A single aspartate on a target helix receives both a hydrogen bond and a salt bridge from the starting binder, a 77-residue minibinder. The target is D-alanyl-D-alanine carboxypeptidase (penicillin-binding protein 5/6) from Bacillota. All structures and binding outcomes here are computed predictions, with no affinity measurements behind them.

Target sequence: MSRKNHFHTSMTKVMTAIVGIENVSNLNKRTKITQDIIDYCITNGLSVSGFKPGDNPKIIDLLYGILLESGGEASITLARYVSGTEQEFVNLMNQKARELGMKNTHFSNSTGITDIENYSTVEDIGILFKYALGNRQFKKIVESKEYEVRGINGLFTKRTINNNLFFKRSMLNIDKDHIKCGKTGYRKAAGLCLVSSGEVNNRAYIVVAAHADRNIETEQYNLIDTEKIYSKLKKLD

Starting binder: MEREKIEKESKKLFKKFKKIFDELFKDEYFEGRDVHILLMPIDDKNKTFPFVLKYRPDGRKYLYFSGDGKIKKKFRE

In silico complex, binder last:
């Protein structure tokens, strides 16, 4: 029988971001977006955050692309910058998972692309997100509604990276706005996922909602269920 | 000790979270779905274990908490 409780790969980019933050001493350093990374993302249908071949973003720009727009190209670029190759970066990700006691988690890539060796559980995702929220830089990024990227490739260009979670939430017609920050996830094999933090009745919570039987073409059930949980928590005294 | 206090607080929250769980199941919204939910209080004032809710497509449902890799309290229908 399949191990369906272990197939929650869509939160991989939370680990990519926190490991990246912890292993880069100067987030203002720049690195180059290469054609091969963009081609890989297109071929595999990965989300992108809009960096183009030849762009020279800062590492901090990549982190916003990863966390706010789920940028696959930003994830791989960060991984290569930190460790030379994505696979060496994955070794760091799995080391961190062991350090955090994420006993039912294994990473095989930095993007969350479907792979039988890339899996987690809602408990392990909660452990990870709680840890990551303890990092001031990570918290600042995930709480941001938007971020302006400037000076890429030496040009007077600017581009806004928008927080997809807050955008998607704004479209819901329910009792909402309990989520303070979070990261959405979707791969066909993993279903819809959301890890979030919120505060109700002066108490802070992390909620992870994972829907192994849902897909991106349905209602945003990860958001809806999460907001329903927070709403019912508010009714408790 | 500290662990005993964490368990006591977790048991209080379990009762409250069971009410949330029961209300969600009455709301036929979850019928036929395969949903896994973690609920983790994270403020430092009243430490508790994380809670897990699982709703299976066949109607089975589970609410439990664990803090050291062992299930401390469980509800199942």
């Amino acid at each position: 029988m399949s191990r369906k409780n272990h197939f929650h790969t869509s939160m991989t980019k939370v680990m990519t971001a926190i490991v990246g933050i912890e292993n880069v001493s100067n987030l203002n350093k720049r690195t180059k977006i290469t054609q091969d990374i963009i081609d890989y993302c297109i071929t595999n249908g990965l989300s992108v955050s809009g960096f183009k071949p030849g762009d020279n973003p800062k590492i901090i720009d990549l982190l916003y692309g990863i966390l706010l727009e789920s940028g696959g190209e930003a994830s791989i670029t960060l991984a290569r910058y930190v460790s030379g190759t994505e696979q060496e970066f994955v070794n760091l990700m799995n080391q961190k998972a062991r350090e955090l006691g994420m006993k039912n988690t294994h990473f095989s890539n930095s993007t969350g692309i479907t792979d039988i060796e890339n899996y987690s559980t809602v408990e392990d995702i909660g452990i990870l997100f709680k840890y990551a929220l303890g990092n001031r830089q990570f918290k600042k990024i995930v709480e941001s509604k938007e971020y302006e990227v400037r000076g890429i490739n030496g040009l007077f260009t600017k581009r806004t990276i928008n927080n997809n979670l807050f955008f998607k939430r704004s479209m819901l017609n329910i009792d909402k706005d309990h989520i303070k920050c979070g990261k959405t996830g979707y791969r066909k094999a993993a279903g819809l996922c959301l890890v979030s933090s919120g505060e109700v009745n002066n108490r802070a919570y992390i909620v992870v909602a994972a829907h192994a039987d849902r897909n991106i073409e349905t209602e945003q059930y990860n958001l809806i269920d999460t907001e329903k949980i927070y709403s019912k928590l508010k009714k408790l005294d | 000790m500290e662990r005993e206090k964490i368990e006591k607080e977790s048991k209080k929250l379990f009762k409250k979270f069971k009410k949330i769980f029961d209300e969600l199941f009455k709301d036929e919204y979850f019928e036929g779905r395969d949903v896994h939910i973690l609920l983790m209080p994270i403020d430092d004032k009243n430490k508790t274990f994380p809670f897990v809710l699982k709703y299976r497509p066949d109607g089975r449902k589970y609410l439990y908490f664990s803090g050291d890799g062992k299930i401390k309290k469980k509800f199942r229908e």

That aspartate is Asp225, and its partners are Tyr29 and Arg33 in a binder loop. The binder's first helix lies against target Lys232, Leu233 and Leu236. Its first strand, residues 36 to 42, pairs with a target strand through backbone hydrogen bonds to Ala210, Val208, Ile206 and Ala204.

## Step 1: Position 38

What happens when p.Leu38Asp puts a charge in the binder's pairing strand?

Result: Predicted binding is about the same. Leucine touches target Val122, Glu123 and Val208, and aspartate gives up only Glu123. The backbone bond to Val208 survives, which may explain the tolerance. The starting binder remains the best design so far.

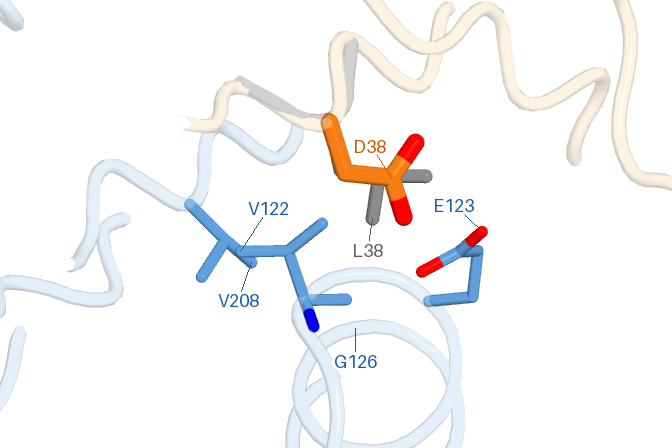
The p.Leu38Asp swap, old side chain gray and new orange, with target Val122, Glu123, Gly126 and Val208 in blue. Each close-up shows one of several predicted models, with close polar atoms joined by dashes; some don't hold up in repeat predictions, and the text doesn't count them.

## Step 2: Position 33

How does the binder's loop respond to p.Arg33Tyr?

Result: Affinity is expected to hold level, and the swap is not kept. Arginine's salt bridge to target Asp225 and contact with Tyr221 give way to tyrosine contacts with Asp213 and Arg214, perhaps an even trade.

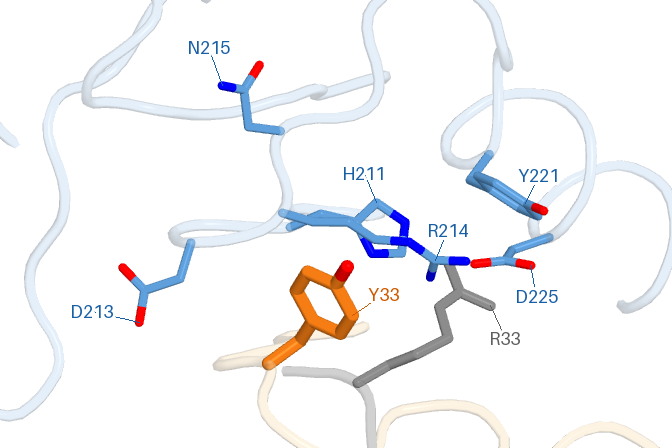
The p.Arg33Tyr swap among target Asp213, Arg214, Tyr221 and Asp225.

## Step 3: Position 56

What does a large ring do on the binder's second strand, as in p.Arg56Trp?

Result: The calculation shows no real preference. Arginine has no steady target contact, and tryptophan only grazes target Asn5, probably burying too little surface to matter. Arg56 stays.

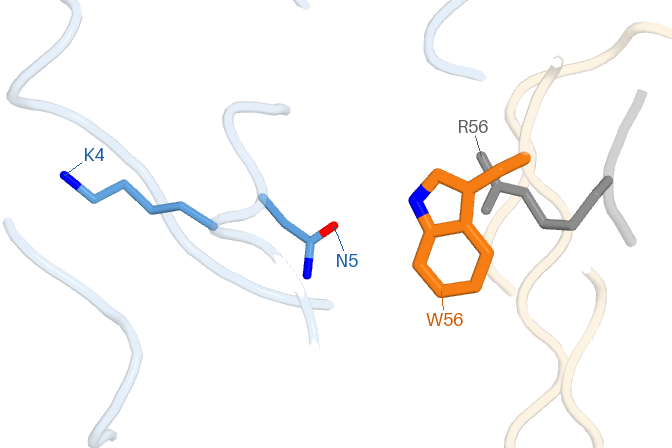
The p.Arg56Trp swap near target Lys4 and Asn5.

## Step 4: Position 24

What follows from p.Leu24Arg in the binder's helix?

Result: The swap is predicted to weaken binding greatly and is dropped. Leucine rests against target Lys232. Arginine still reaches it, but also brings its positive charge close to target Lys235. The binder shifts, and its Tyr29 loses the hydrogen bond to target Asp225. Repulsion from this lysine-rich helix is a plausible cause.

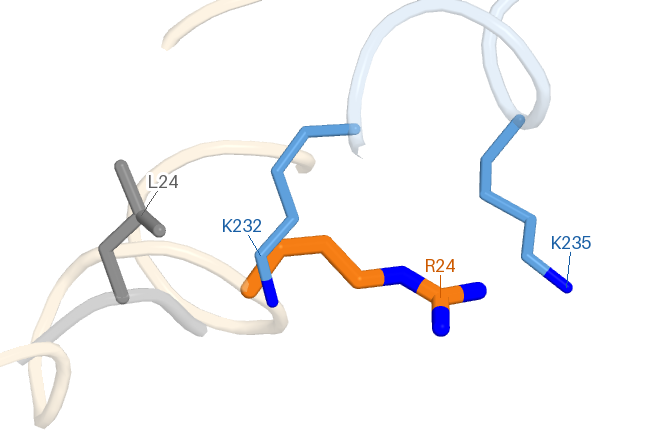
The p.Leu24Arg swap beside target Lys232 and Lys235, with the old binder laid onto the new pose.

## Step 5: Positions 33, 39 and 42

How does p.Arg33Tyr fare alongside two strand swaps, p.Leu39Gly and p.Ile42Val?

Result: This design is predicted to bind far worse and is set aside. Gly39 loses leucine's contacts with target Tyr205 and Leu233, Val42 keeps its backbone bond but no longer reaches target Lys130, and the pose shifts. Since Tyr33 alone is neutral, suspicion falls on the strand swaps, which remove nonpolar surface. Neither is tested separately.

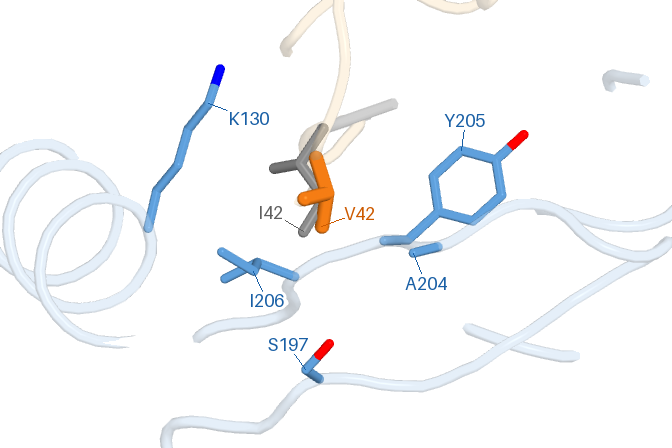
The p.Ile42Val swap with target Lys130, Ala204, Tyr205 and Ile206.

## Step 6: Positions 23, 32 and 46

What comes of combining p.Glu23Lys in the helix with p.Gly32Ala and p.Asn46Thr in the loops?

Result: The trio is strongly disfavored by the calculation and is not kept. The binder adopts a different pose, in which position 23 leaves target Lys232 and position 46 loses its backbone hydrogen bond to target Arg203. Ala32 meets target Ala209 and Asp225, where glycine has no steady contact. This step alone cannot divide the blame.

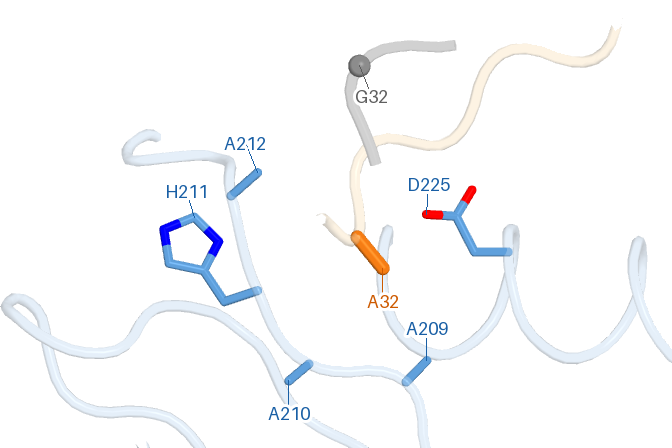
The p.Gly32Ala swap near target Ala209, Ala210 and Asp225, with the old binder overlaid on the new pose.

## Step 7: Position 30

Does trading a loop ring for a flexible chain, p.Phe30Met, make a difference?

Result: Expected affinity hardly moves, so Phe30 stays. Methionine lacks the ring's contact with target Asp225, but binder Phe25 now meets target Asp225 and Ile229, possibly making up for it.

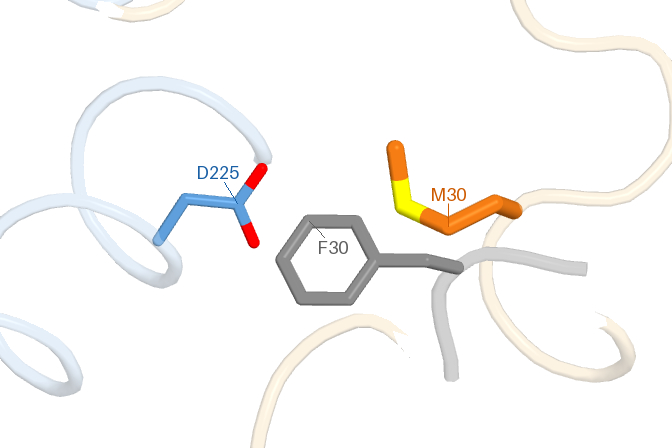
The p.Phe30Met swap beside target Asp225.

## Step 8: An amide at position 30

And what of a polar side chain there, p.Phe30Gln?

Result: Predicted binding is again essentially unchanged, and the swap is left behind. Glutamine makes no steady target contact, while binder Arg33 moves its salt bridge from target Asp225 to Asp213. The ring's contact with Asp225 appears dispensable.

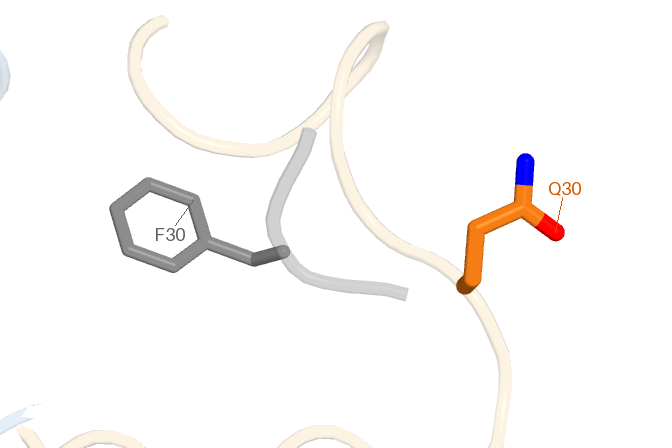
The p.Phe30Gln swap, with the old binder laid onto the new pose and no target residue close enough to draw.

## Step 9: Position 32

What does p.Gly32Ala do by itself?

Result: One added methyl group is expected to reduce affinity sharply, so Gly32 stays. Alanine gains contact with target Ala209 and a backbone hydrogen bond to Asp225. However, the pose shifts, and binder Tyr29 and Arg33 both lose their polar links to that aspartate. Glycine may permit a loop shape that alanine disturbs, which could also account for step 6.

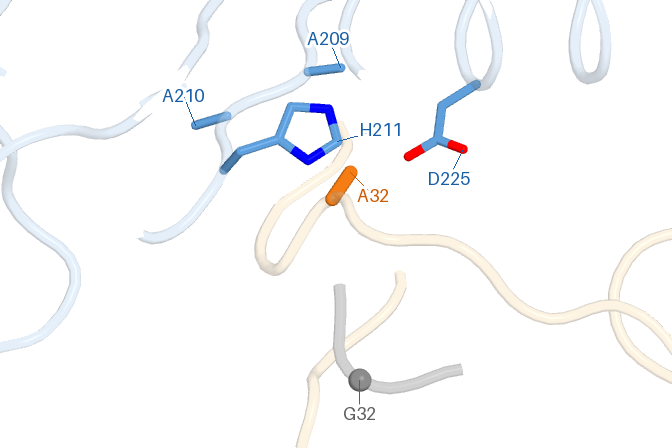
The p.Gly32Ala swap with target Ala209, Ala210, His211 and Asp225, the old binder superimposed on the new pose.

## Step 10: Position 36

How does p.His36Tyr play out near the start of the pairing strand?

Result: The swap is predicted to strengthen binding. Tyrosine keeps histidine's contact with target Val122 and its backbone bond to Ala210. It also reaches target Asn5 and His211 and hydrogen bonds to the backbone of target Lys4. The longer, hydroxyl-tipped side chain seems to span a gap that histidine cannot. This becomes the best design so far, and Tyr36 is carried forward.

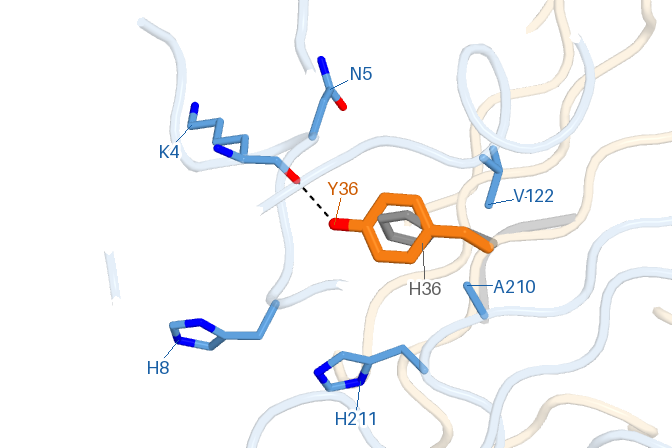
The p.His36Tyr swap among target Lys4, Asn5, Val122, Ala210 and His211.

## Step 11: Positions 34, 39 and 43

What happens with three more rings, p.Asp34Tyr, p.Leu39Trp and p.Asp43Phe, in and around that strand?

Result: Together they are predicted to diminish binding severely, and none is kept. The pose shifts, with Tyr34 now pairing with the backbone of target Ala210. Trp39 trades target Ile229 and Leu233 for Arg203, and Phe43 loses aspartate's faint contacts. Tryptophan may be too bulky between the target's strand and helix, though its effect is not isolated.

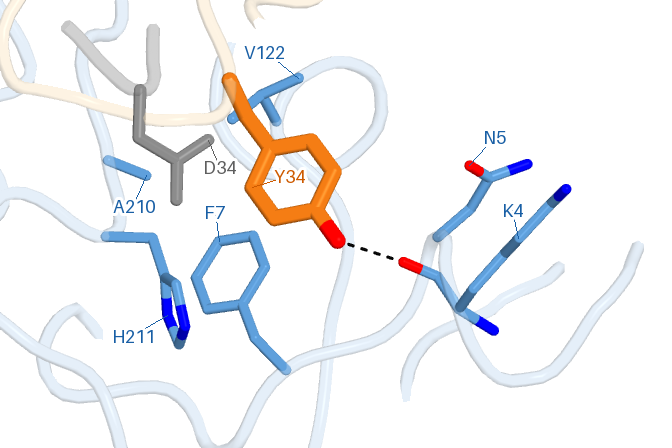
The p.Asp34Tyr swap near target Val122, Ala210 and His211, with the old binder laid onto the new pose.

## Step 12: Position 34

How does a nonpolar loop residue, p.Asp34Ile, compare?

Result: The calculation rates it about equal to the best design so far, and Asp34 stays. The backbone hydrogen bond to target His211 goes, and isoleucine merely brushes Ala210, His211 and Ala212. That bond apparently contributes little.

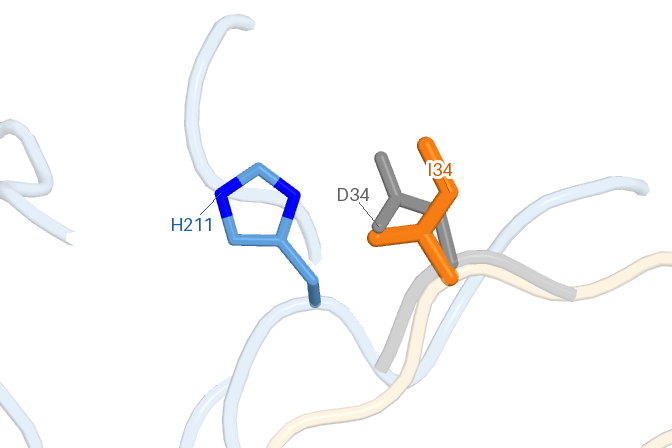
The p.Asp34Ile swap beside target His211.

## Step 13: A branched chain at position 30

What should we expect from p.Phe30Ile?

Result: The design is predicted to bind worse, so Phe30 is retained. With Tyr36 in place, neither residue at position 30 has a steady target contact, so direct contacts do not explain this. Neighboring binder Tyr29 does lose its hold on target Asp225. Unlike methionine and glutamine, isoleucine branches next to the backbone and may distort the loop, although those swaps are made on the starting binder.

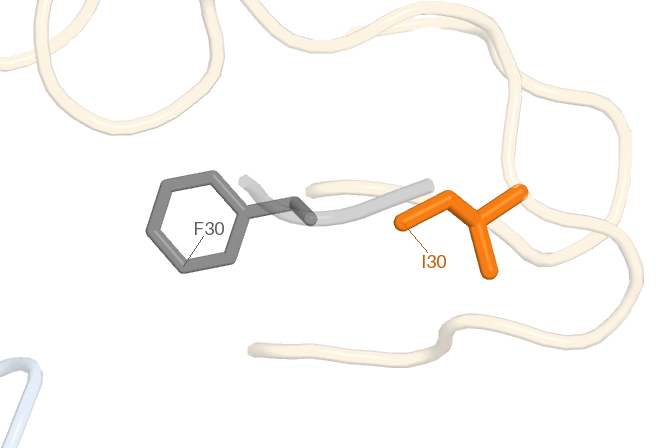
The p.Phe30Ile swap, with the old binder overlaid on the new pose and no target residue near enough to show.

## Step 14: Positions 10, 37 and 39

Where do p.Ser10Val in the helix and p.Ile37Leu and p.Leu39Val in the strand lead?

Result: The combination is expected to enhance affinity. Where Ile37 only skims the target in the Tyr36 design, Leu37 settles against target Ala209 and Ile229. Val39 keeps Ile229 but releases Tyr205 and Leu233, and position 10 has no steady contact either way. Binder Glu9 and Asp27 gain salt bridges to target Arg203 and Lys228, respectively. A closer fit around Ile229 may be responsible, but no single swap can take the credit. All three enter the best design so far.

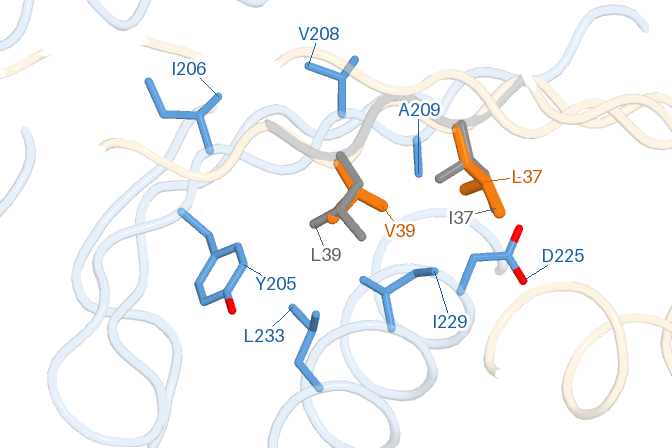
The p.Ile37Leu and p.Leu39Val swaps with target Tyr205, Ala209, Ile229 and Leu233.

## Step 15: Position 43

What does p.Asp43Pro do just beyond the pairing strand?

Result: It is heavily disfavored by the calculation and is discarded. Proline loses only a glancing contact with target Arg203, but the binder's helix also loses links to target Arg203, Leu233 and Leu236. Proline restricts the backbone and lacks an amide hydrogen, so the harm may spread through a change in loop shape.

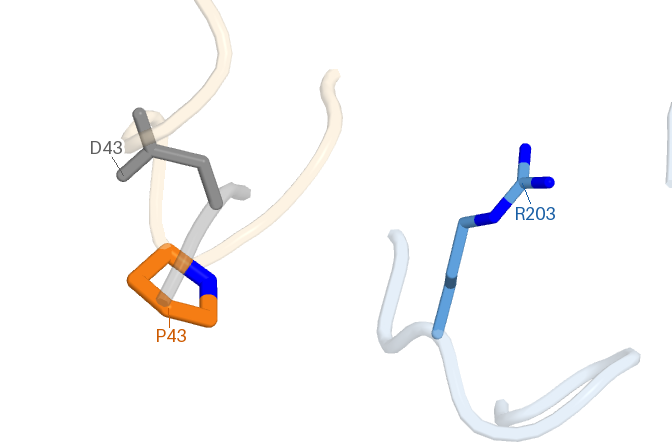
The p.Asp43Pro swap near target Arg203.

## Step 16: Positions 34, 35 and 56

How do p.Asp34Ile in the loop and p.Val35Ala and p.Arg56Gln in the strands behave together?

Result: They are predicted to weaken binding by a wide margin and are not adopted. Ile34 now lies against target His211, while Ala35 gives up that contact and bonds to the backbone of target Ala210. Position 56 still has no steady contact. Since Ile34 is neutral in step 12, altered strand pairing at Ala35 is a reasonable but unproven explanation.

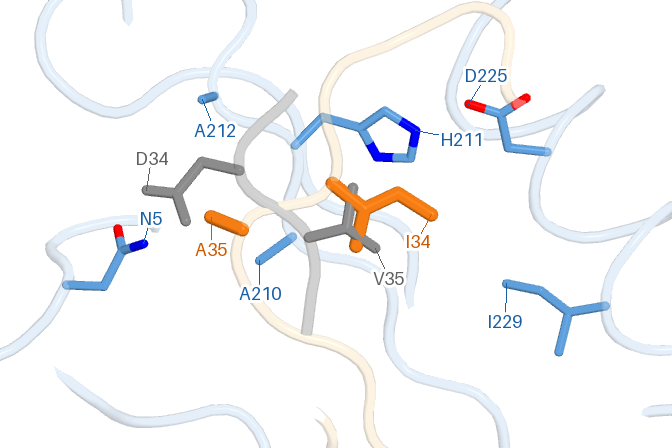
The p.Asp34Ile and p.Val35Ala swaps near target Ala210, His211 and Ala212, with the old binder laid onto the new pose.

## What the predictions favor

The best design overall comes from step 14. It carries p.Ser10Val, p.His36Tyr, p.Ile37Leu and p.Leu39Val, and is predicted to bind far better than the start.

Final binder: MEREKIEKEVKKLFKKFKKIFDELFKDEYFEGRDVYLLVMPIDDKNKTFPFVLKYRPDGRKYLYFSGDGKIKKKFRE

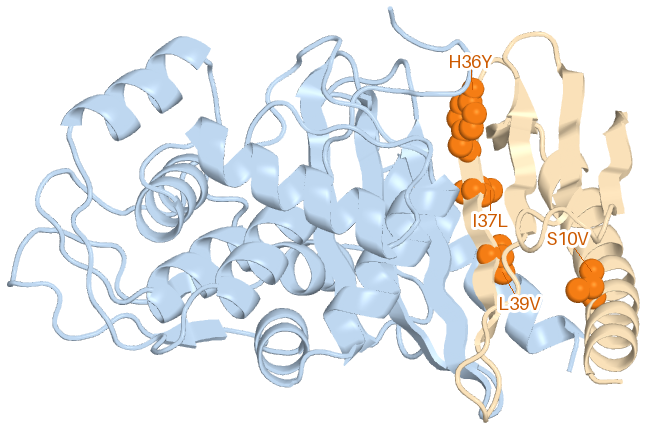
The final complex, with the target pale blue, the binder pale orange and side chains that differ from the start as orange spheres.

The predictions favor a binder strand whose positions 36, 38, 40 and 42 pair with the backbone of target Ala210, Val208, Ile206 and Ala204. Tyrosine is preferred to histidine at 36, while 38 accepts leucine or aspartate. Medium-sized nonpolar side chains at 37 and 39 appear to suit target Ile229. Glycine and tryptophan at 39 are both disfavored, though only seen in combinations.

Along the target helix, the favored design sets nonpolar Phe17, Ile20 and Leu24 against leucines and lysine stems, and acidic Glu23 and Asp27 opposite target Lys232 and Lys228. Binder Tyr29 hydrogen bonds to target Asp225, a link lost in several disfavored designs, whereas the Arg33 salt bridge seems replaceable.

The calculations argue against arginine at binder position 24, isoleucine at 30, alanine at 32 and proline at 43. The last three suggest preserving the shape of the loops that flank the pairing strand, even where they scarcely meet the target.